How does an antibody grip a surface where charged side chains crowd around a few greasy ones? The site on our target, a DUF504 domain-containing protein from Flavobacteriia, mixes glutamates and basic residues with valines, leucines and a tryptophan. Covering nonpolar groups is generally favorable, whereas taking water away from a charge carries a cost.

The target sequence is: MSEISKVVKTQSVHDSVYDRAELVEKELIPAMKFPVEEVLLTEEERKQRARKIHRATSLGNLEKHKVHIVFEDNNGLKKTSTTIWAQTEKKIVLKGGNSIPVHRIWEVVI

The starting antibody Fv is: VH: EVTLKESGPALVKPTQTLTLTCTFSGFDFNRYPTAIGWIRQPPGKALEWLANIRAIRNEYYNPSLKNRLTISKDTSKNQVVLTMTNMDPVDTATYYCARVTSKGFIVWGQGTMVTVSS VL: DIQMTQSPSSLSASVGDRVTITCLASEDISSELAWYQQKPGKAPKLLIYAADNLESGVPSRFSGSGSGTDYTLTISSLQPEDFATYYCQQAFRYPFTFGGGTKVEIK

Predicted structure:
């Protein structure tokens, strides 16, 4: 495999929002400001996010399973590792009571 | 003020590769989730979406173009580049770049006419 | 892929007329539909997003309606600057697809 081929494969496979996101403690979330703009451009992506949140919430409540939540505030991409306790129409509630607006969530990694 | 401007050759020969550059300003491509997309319009015909690139490297392509398209970015220059291989006279069109959000194609460049001819 | 069928392909109307343009999607797109206006030699301009939301700066004589597969753009009282070609576009999933366009001409 050529050097050019290796670079292309690495860039196309592993250059994701998860890898670029800054790991933060969930306790920092209340100080963050979230723009009104939705991060996902299609309804299909938003529906898939909703299914992932639903599954992560079930695993959190039944097994206390931690997930990675990739989200974006007004300063950039962040991720946190925690349990999702609940989902309302507009936000998810994390272990400890902090919340993230759903429209700012890029991805939930179970 | 958000602006986008397309640049590239006006004339391309069949089988050659087209490279178009979208130069943009007035928004932070890296700060908020947004995309730059390419759309073309053959003379007198309908619009056809070609590709999107998001600020994070996630590219989406129109599958009808069978891997002829590559979209990339150079954030240091506020540019997005579209490459289209094996050009044919049927690819003659005005090519637009546009800012894309969940509302759709919210701001368009002026377009650049590309003619594919011997 | 989601096919978008627009009708009519063209129409002639007078200033002051009420104009209705329809767009049919080949499957349910959950109101993820945009309308664009394009004047000759110009780029398209977003008018309506999410089926019925007016983009900032667009005159209130423009409105959108519909759900599921059937969508409509209405111009309540046609003005001279409204003579243009109109396109619908679905944003439900990739690939994004456009209708064939409706040319509105002066009668």
């Amino acid at each position: 495999m050529s050097e050019i081929s290796k670079v292309v494969k690495t860039q196309s496979v592993h250059d994701s929002v998860y890898d670029r996101a800054e790991l933060v403690e969930k306790e920092l979330i209340p100080a963050m400001k979230f723009p009104v703009e939705e991060v996902l451009l299609t309804e299909e992506e938003r529906k898939q996010r909703a299914r992932k949140i639903h599954r992560a919430t079930s695993l959190g409540n039944l097994e206390k399973h931690k997930v990675h939540i990739v989200f974006e505030d007004n300063n950039g991409l962040k991720k946190t590792s925690t349990t999702i306790w609940a989902q309302t129409e507009k936000k998810i509630v994390l272990k400890g009571g902090n919340s993230i607006p759903v429209h700012r969530i890029w991805e939930v990694v179970i | 003020e958000v602006t986008l401007k397309e640049s590239g050759p006006a004339l391309v020969k069949p089988t050659q590769t087209l490279t178009l550059t979208c130069t943009f300003s007035g928004f932070d491509f890296n700060r908020y989730p947004t995309a730059i997309g390419w759309i073309r319009q053959p003379p007198g015909k309908a619009l056809e979406w070609l590709a999107n690139i998001r600020a994070i490297r996630n590219e989406y392509y129109n599958p009808s173009l069978k891997n002829r398209l590559t979209i990339s970015k150079d954030t240091s220059k506020n540019q997005v580049v579209l490459t289209m291989t094996n050009m044919d006279p049927v690819d003659t069109a005005t090519y637009y770049c546009a800012r894309v959000t969940s509302k759709g194609f919210i701001v368009w460049g002026q377009g650049t006419m590309v003619t594919v001819s011997s | 892929d989601i096919q978008m069928t627009q009708s009519p392909s063209s129409l002639s109307a007078s200033v002051g007329d009420r104009v209705t343009i329809t767009c049919l999607a080949s499957e349910d797109i959950s109101s993820e539909l945009a309308w664009y206006q394009q004047k000759p030699g110009k780029a398209p301009k977003l008018l309506i997003y999410a089926a019925d939301n007016l983009e900032s700066g667009v005159p209130s004589r423009f409105s959108g309606s519909g759900s599921g597969t059937d969508y409509t753009l209405t111009i309540s009282s046609l003005q001279p600057e409204d003579f243009a070609t109109y396109y619908c576009q679905q944003a439900f999933r990739y690939p994004f697809t456009f209708g064939g366009g409706t040319k509105v001409e002066i009668k």

All structures and binding effects here are computed rather than measured, and may be mistaken. Numbering runs sequentially along each chain. Each candidate is made from, and compared with, the best so far, called the working design.

We begin with heavy-chain Arg31→Leu in CDR-H1, where the arginine only grazes target Glu72 and Asn74. Binding is predicted to hold. Leucine grazes the same pair, suggesting that the charge contributes little here. The working design keeps arginine.

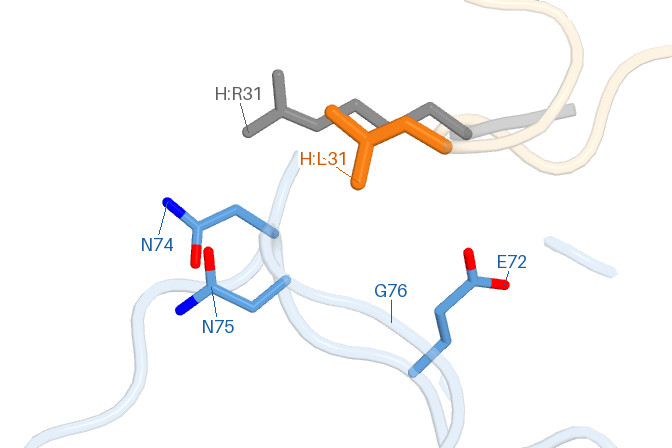
Heavy-chain Arg31→Leu near target Glu72 and Asn74, with the old side chain gray, the new one orange and target residues blue. Only one of the repeated predictions is pictured each time, with dashes for its possible hydrogen bonds; some don't hold up in repeat predictions, and the text doesn't count them.

Light-chain Ser30→Trp replaces a CDR-L1 serine that hydrogen-bonds to target Lys47. Modelling suggests poorer binding. Tryptophan lies against that lysine without the hydrogen bond, and heavy-chain Arg54 loses its salt bridge to target Glu45. The bulky ring may disturb the wider fit, and serine stays.

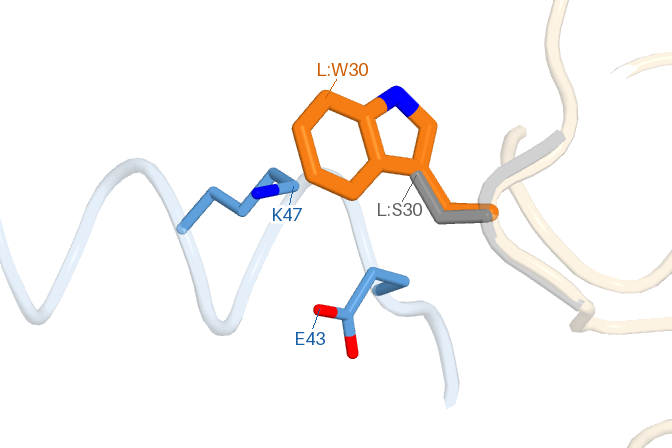
Light-chain Ser30→Trp with target Glu43 and Lys47.

The next candidate combines heavy-chain Pro33→Tyr and Ile56→Met with light-chain Phe92→Gln and Arg93→Ile. On the target, the proline touches Val39; the isoleucine meets Val17, Arg20, Leu77 and Trp106; and the light-chain pair engages Glu43 and Glu44. This candidate is predicted to bind more loosely and is dropped. Tyrosine reaches target Glu72 and Trp106, and the light-chain contacts persist, but methionine retains only Leu77. Lost nonpolar packing is one plausible cause.

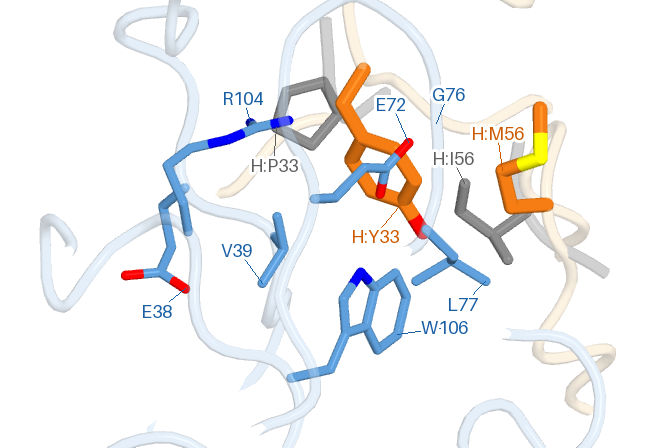
Heavy-chain Ile56→Met and Pro33→Tyr with target Val39, Glu72, Leu77 and Trp106.

Now take heavy-chain Ala55→Ile and Val100→Ser with light-chain Phe92→Ile and Phe96→Tyr. The original heavy-chain pair brushes target Arg20 and Leu41, while the phenylalanines rest on target Glu43 and Thr42. The mutations greatly weaken predicted binding and are discarded. No reliable bound arrangement emerges, so contacts cannot explain the loss.

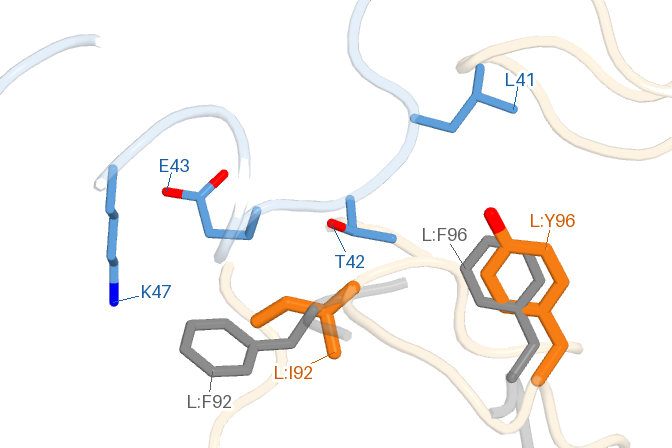
Light-chain Phe92→Ile and Phe96→Tyr with target Leu41, Thr42 and Glu43.

Heavy-chain Arg31→Pro, Val100→Met and Thr101→Asp come with light-chain Phe92→Leu. The arginine skims target Glu72 and Asn74, valine and threonine skim Leu41, and phenylalanine lies against Glu43. These changes are expected to make the antibody bind far worse, and none is kept. Its placement is uncertain. Proline could strain its loop, or aspartate could repel the acidic surface, but both are conjecture.

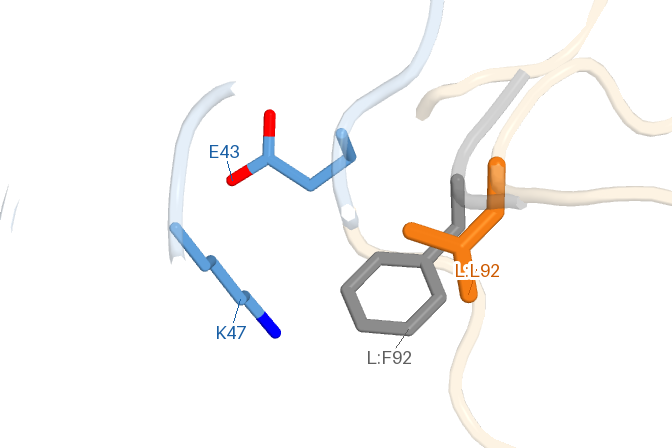
Light-chain Phe92→Leu with target Glu43 and Lys47.

Consider heavy-chain Tyr32→Phe, Arg54→Lys and Arg57→Tyr with light-chain Ser30→His. In that order, the old residues touch target Pro35; cover Leu41 and Trp106 while pairing with Glu45; graze Asp15; and hydrogen-bond to Lys47. Computed binding falls far below that of the working design, which stands. There is no dependable structure to interpret, although lysine, despite its charge, lacks arginine's broad, flat hydrogen-bonding group.

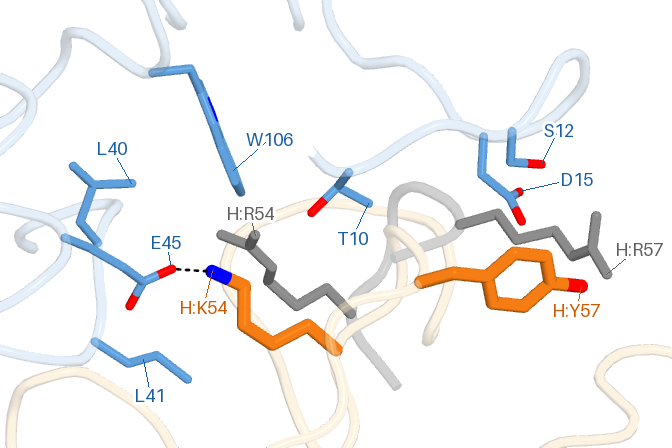
Heavy-chain Arg54→Lys and Arg57→Tyr with target Asp15, Leu41, Glu45 and Trp106.

Heavy-chain Tyr32→Ile, on its own, removes the ring resting on target Pro35. Predicted binding holds steady. Isoleucine finds no lasting partner, so the ring's contact appears dispensable. The working design retains tyrosine.

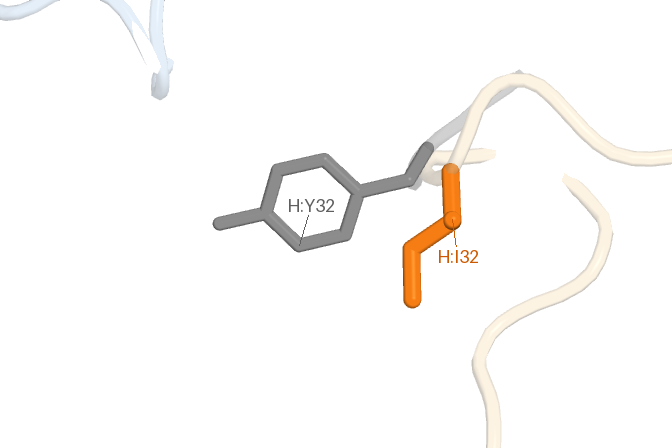
Heavy-chain Tyr32→Ile, with no target residue near enough to draw.

Another candidate joins heavy-chain Ile56→Arg, Arg57→Asn and Ser102→Phe to light-chain Arg93→Lys. The isoleucine covers the patch around target Leu77 and Trp106; the others respectively brush target Asp15, touch Glu38 and touch Glu44. The calculation suggests much poorer binding, and the set is rejected. No trustworthy complex results, though placing a charge against a largely nonpolar patch could be costly.

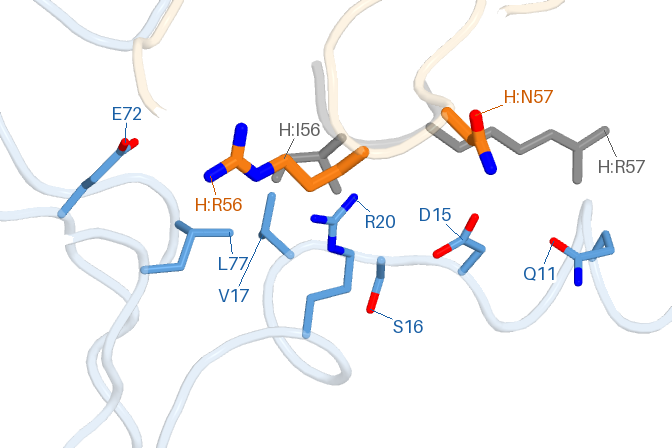
Heavy-chain Ile56→Arg and Arg57→Asn with target Asp15, Val17, Arg20 and Leu77.

Heavy-chain Pro33→Ser changes the CDR-H1 proline that sits against target Val39. This candidate is predicted to bind far more tightly and becomes the working design. Serine keeps that contact, adds target Trp106 and hydrogen-bonds to target Glu72. Heavy-chain Arg57 also reaches the tryptophan, while heavy-chain Arg54 and Tyr60 give up their bonds to target Glu45. A small hydroxyl-bearing residue probably lets the loop settle in a way that rigid proline cannot. The earlier tyrosine also carries a hydroxyl, but on a much longer side chain, and makes no such hydrogen bond.

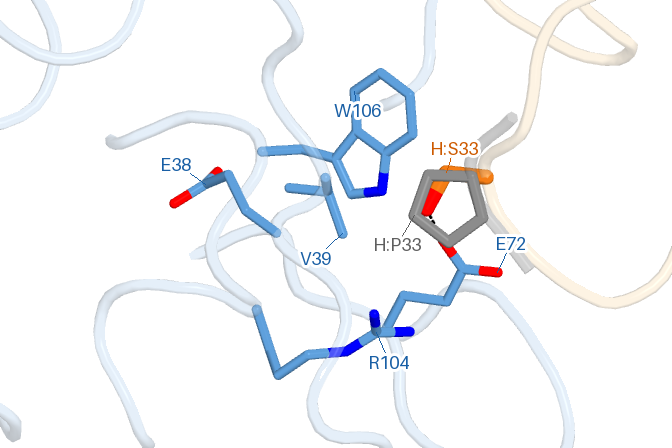
Heavy-chain Pro33→Ser with target Val39, Glu72 and Trp106.

Next come heavy-chain Arg54→Asn and Ser102→Gly with light-chain Ser30→Ile and Phe92→His. The arginine bonds to the backbone of target Val39 and covers Leu41 and Trp106. The heavy-chain serine meets target Glu38, and the light-chain pair lies by target Glu43 and Lys47. The mutations sharply weaken modelled binding and are left behind. The geometry is unresolved, but both sets that replace heavy-chain Arg54 so far fare badly, hinting that its packing matters.

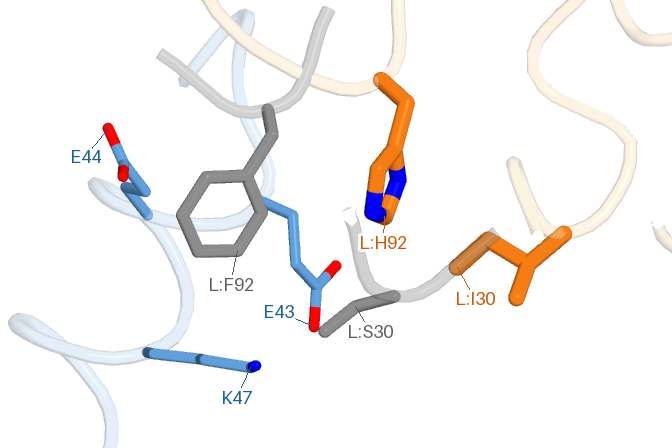
Light-chain Phe92→His and Ser30→Ile with target Glu43, Glu44 and Lys47.

Heavy-chain Arg31→Gly, Ser33→Pro, Ala55→Leu and Arg57→Gly arrive together. The old residues respectively bond to the backbone of target Asn74; engage Val39, Glu72 and Trp106; graze Arg20; and cover Trp106 while pairing with Glu107. The changes are expected to make the antibody bind worse and are not adopted. Proline and leucine have no steady partners, and heavy-chain Gly31 makes only glancing contacts, although Gly57 bonds through its backbone to target Arg20. Undoing the serine mutation is the likeliest cause, given its effect alone.

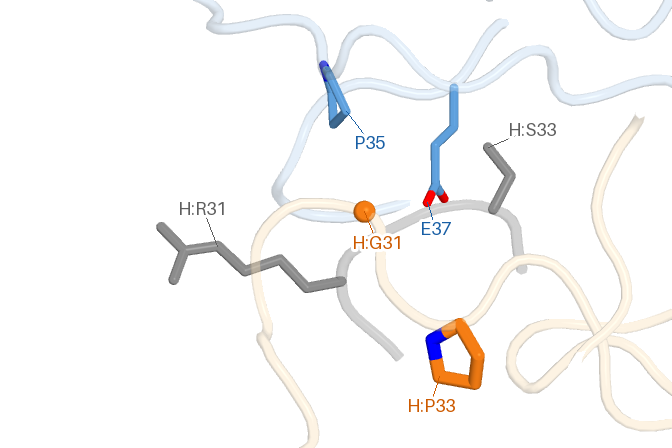
Heavy-chain Ser33→Pro and Arg31→Gly with target Pro35 and Glu37.

Now combine heavy-chain Asn30→Lys, Arg57→Gly and Ser102→Ala with light-chain Phe92→Glu. The asparagine has no steady partner, the arginine engages target Trp106 and Glu107, and the serine touches Glu38. The phenylalanine rests on target Glu43 and Lys47, with backbone hydrogen bonds to Glu43 and Glu44. Predicted binding improves relative to the working design, and all four mutations carry forward.

The new glutamate preserves those backbone bonds and forms a salt bridge with target Lys47. Alanine keeps the serine's contact, glycine skims target Arg20, and the new lysine remains unengaged. The salt bridge is an attractive explanation, though it is not tested alone. Notice that an acidic residue can find a partner even beside target glutamates.

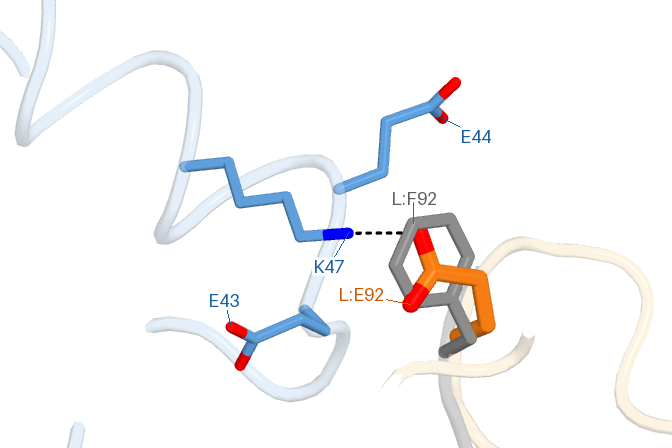
Light-chain Phe92→Glu with target Glu43, Glu44 and Lys47.

Heavy-chain Tyr32→Trp and Tyr60→His accompany light-chain Arg93→His and Tyr94→Phe. The first tyrosine now grazes target Glu37 and Arg104, the second Glu45 and Trp106, and the light-chain pair rests on target Glu44 and Thr42. Binding is predicted to worsen, so the working design stands. The new tryptophan engages target Glu72 and Leu77, and light-chain packing survives. Heavy-chain His60 has no steady contact, while heavy-chain Arg54 trades its bond to target Val39 for a salt bridge with Glu45. These mixed changes do not clearly explain the decline.

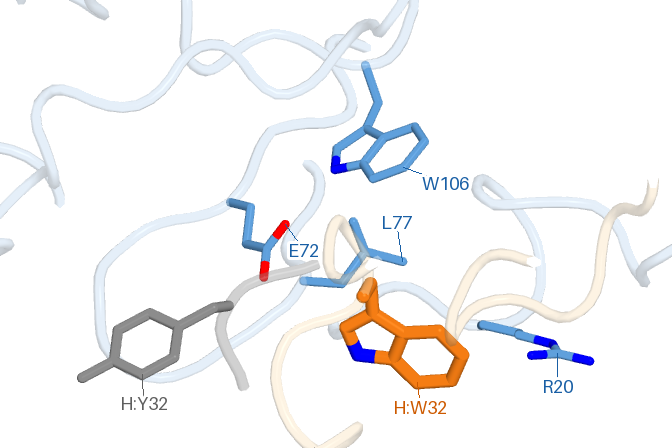
Heavy-chain Tyr32→Trp with target Glu72, Leu77 and Trp106.

Consider heavy-chain Asp28→Asn and Asn58→Ile with light-chain Glu32→Ala and Ala91→Ser. The aspartate has no lasting contact, and heavy-chain Asn58 hydrogen-bonds to target Arg20. Light-chain Glu32 pairs with target Arg46 but presses against the like-charged Glu43, whose backbone bonds to that of light-chain Ala91. Modelling suggests better binding, and this becomes the working design.

Isoleucine now covers target Val17 and Trp106. Light-chain Ala32 still touches target Glu43, and Ser91 preserves the backbone bond, while heavy-chain Asn28 stays unengaged. Extra nonpolar burial and relief of repulsion may together outweigh the lost polar contacts, which include a salt bridge from heavy-chain Arg99 to target Glu37. Their contributions cannot be separated.

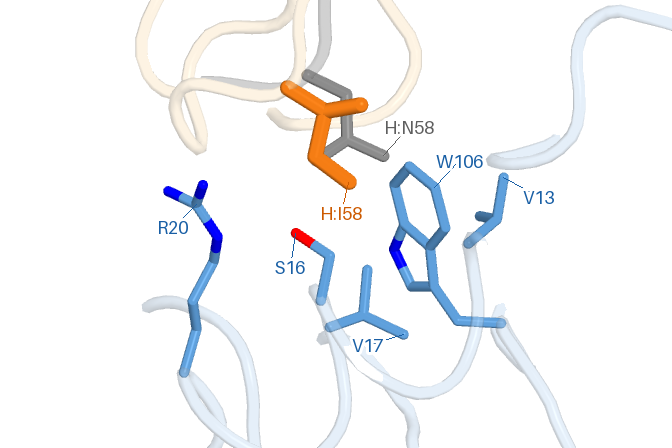
Heavy-chain Asn58→Ile with target Val17, Arg20 and Trp106.

The next candidate carries heavy-chain Gly57→Asp, Ile58→Val and Tyr60→Arg with light-chain Ala32→Val. On the target, glycine brushes Arg20, isoleucine covers Val17 and Trp106, tyrosine skims Val13 and Glu45, and alanine touches Glu43. It is predicted to bind much like the working design, which is retained. Heavy-chain Val58 meets target Val13 and Trp106, the new arginine pairs with target Glu45, and the other two positions keep their contacts. An added salt bridge need not help, perhaps because both charges must shed water.

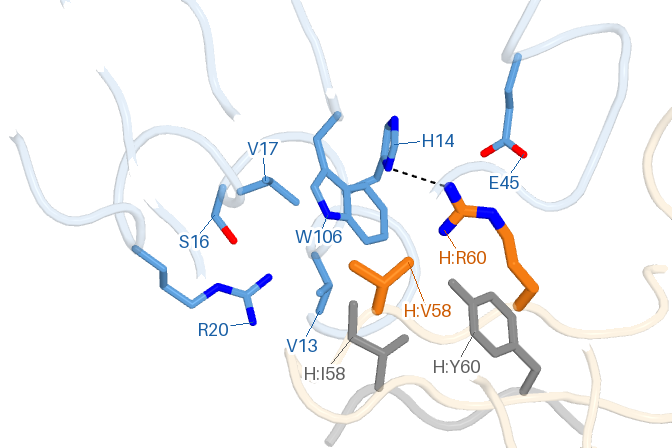
Heavy-chain Ile58→Val and Tyr60→Arg with target Val13, Val17, Glu45 and Trp106.

Take heavy-chain Tyr32→Trp and Ile56→Trp with light-chain Glu92→Tyr and Phe96→Met. The old residues respectively engage target Glu72 and Gly76; Arg20, Leu77 and Trp106; Glu43, Glu44 and Lys47; and Thr42. The mutations leave computed binding about unchanged and are not kept. Heavy-chain Trp32 meets target Glu37, while heavy-chain Trp56 gains target Glu72 and Gly76 but loses Trp106. The new tyrosine gives up a salt bridge and a backbone bond, and methionine merely brushes target Leu41. Light-chain Arg93, however, gains a salt bridge to target Glu44. Gains and losses plausibly cancel.

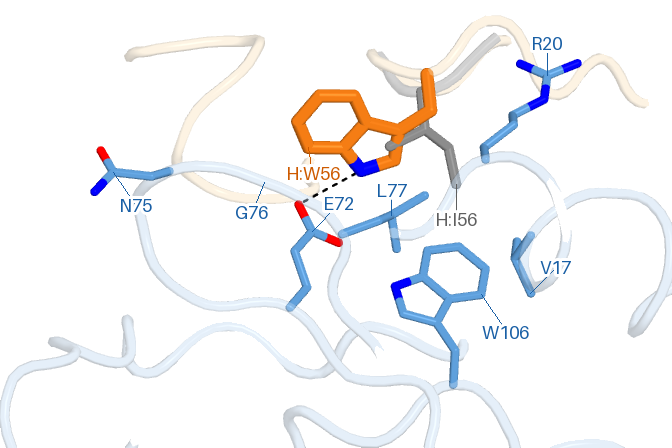
Heavy-chain Ile56→Trp with target Arg20, Glu72, Gly76, Leu77 and Trp106.

Heavy-chain Tyr32→Asn and Arg54→Phe come with light-chain Ser30→Tyr and Ser91→Tyr. The old tyrosine meets target Glu72 and Gly76, the arginine engages Val39, Leu41 and Trp106, and the serines bond to Lys47 and Glu43 respectively. The antibody is expected to bind about as well as before, so the working design remains. The binding orientation shifts, and asparagine makes only glancing contacts. Light-chain Tyr30 rests on target Lys47, and light-chain Tyr91 keeps the backbone bond. Phenylalanine still covers target Leu41 and Trp106, suggesting that a broad, flat side chain may matter more than charge at heavy-chain position 54.

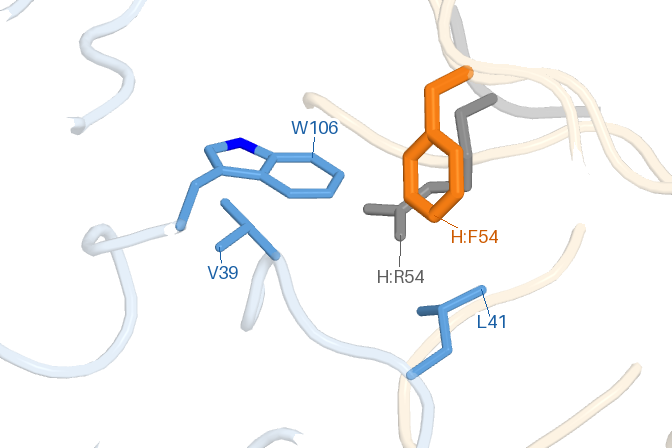
Heavy-chain Arg54→Phe with target Val39, Leu41 and Trp106.

Heavy-chain Tyr32→Gly removes the side chain lying against target Glu72 and Gly76. Predicted binding is essentially level with the working design, and tyrosine stays. Glycine preserves the backbone hydrogen bond to target Glu72, although heavy-chain Ile58 loses its packing against target Trp106. As with isoleucine earlier, the ring appears to contribute little.

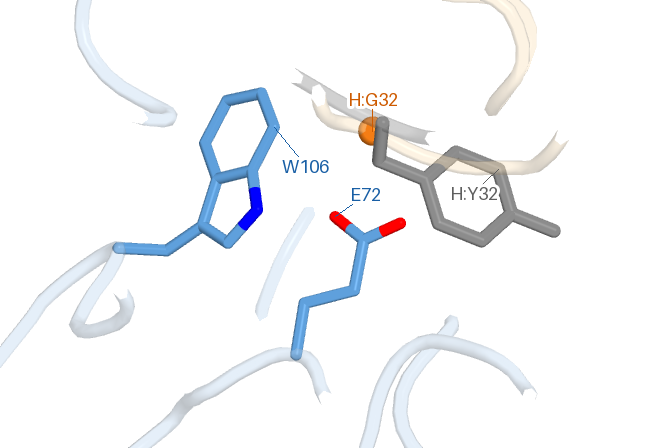
Heavy-chain Tyr32→Gly with target Glu72 and Trp106.

The best design overall carries heavy-chain Asp28→Asn, Asn30→Lys, Pro33→Ser, Arg57→Gly, Asn58→Ile and Ser102→Ala, plus light-chain Glu32→Ala, Ala91→Ser and Phe92→Glu. It is predicted to bind far better than the starting antibody, with a confidently modelled interface.

Its sequence is: VH: EVTLKESGPALVKPTQTLTLTCTFSGFNFKRYSTAIGWIRQPPGKALEWLANIRAIGIEYYNPSLKNRLTISKDTSKNQVVLTMTNMDPVDTATYYCARVTAKGFIVWGQGTMVTVSS VL: DIQMTQSPSSLSASVGDRVTITCLASEDISSALAWYQQKPGKAPKLLIYAADNLESGVPSRFSGSGSGTDYTLTISSLQPEDFATYYCQQSERYPFTFGGGTKVEIK

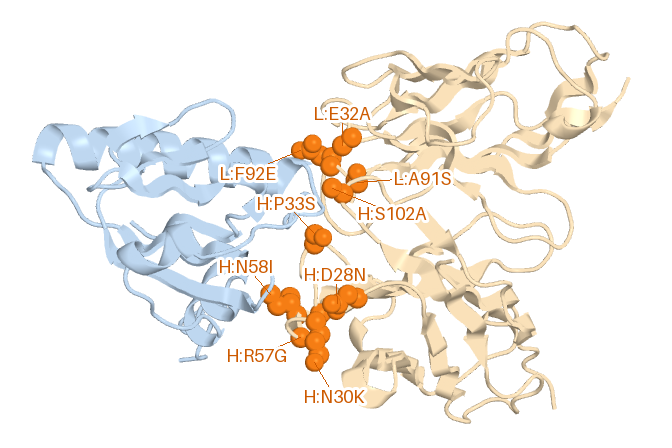
The whole final complex, with the target pale blue, the antibody pale orange and side chains that differ from the start as orange spheres.

What does this target want from a binder? In the heavy chain, the predictions most clearly favor serine over proline at position 33. In the final complex that serine touches target Glu37 rather than bonding to Glu72, so its small size or backbone freedom may matter more than any one partner. They also favor CDR-H2 packing around target Trp106, with a broad side chain at 54 and nonpolar ones at 56 and 58.

In the light chain, the favored arrangement has positions 91 and 92 bonding to the target backbone at Glu43 and Glu44, a glutamate at 92 facing target Lys47, a small neutral residue at 32, and aromatic rings at 94 and 96 over target Thr42. These preferences, like those in CDR-H2, rest on grouped mutations and are less certain.

The predictions argue against proline at heavy-chain 33 and tryptophan at light-chain 30 and, more tentatively, against a charge at heavy-chain 56 or lysine or asparagine at heavy-chain 54. They give little reason to add bulk at heavy-chain 32, where even glycine is tolerated.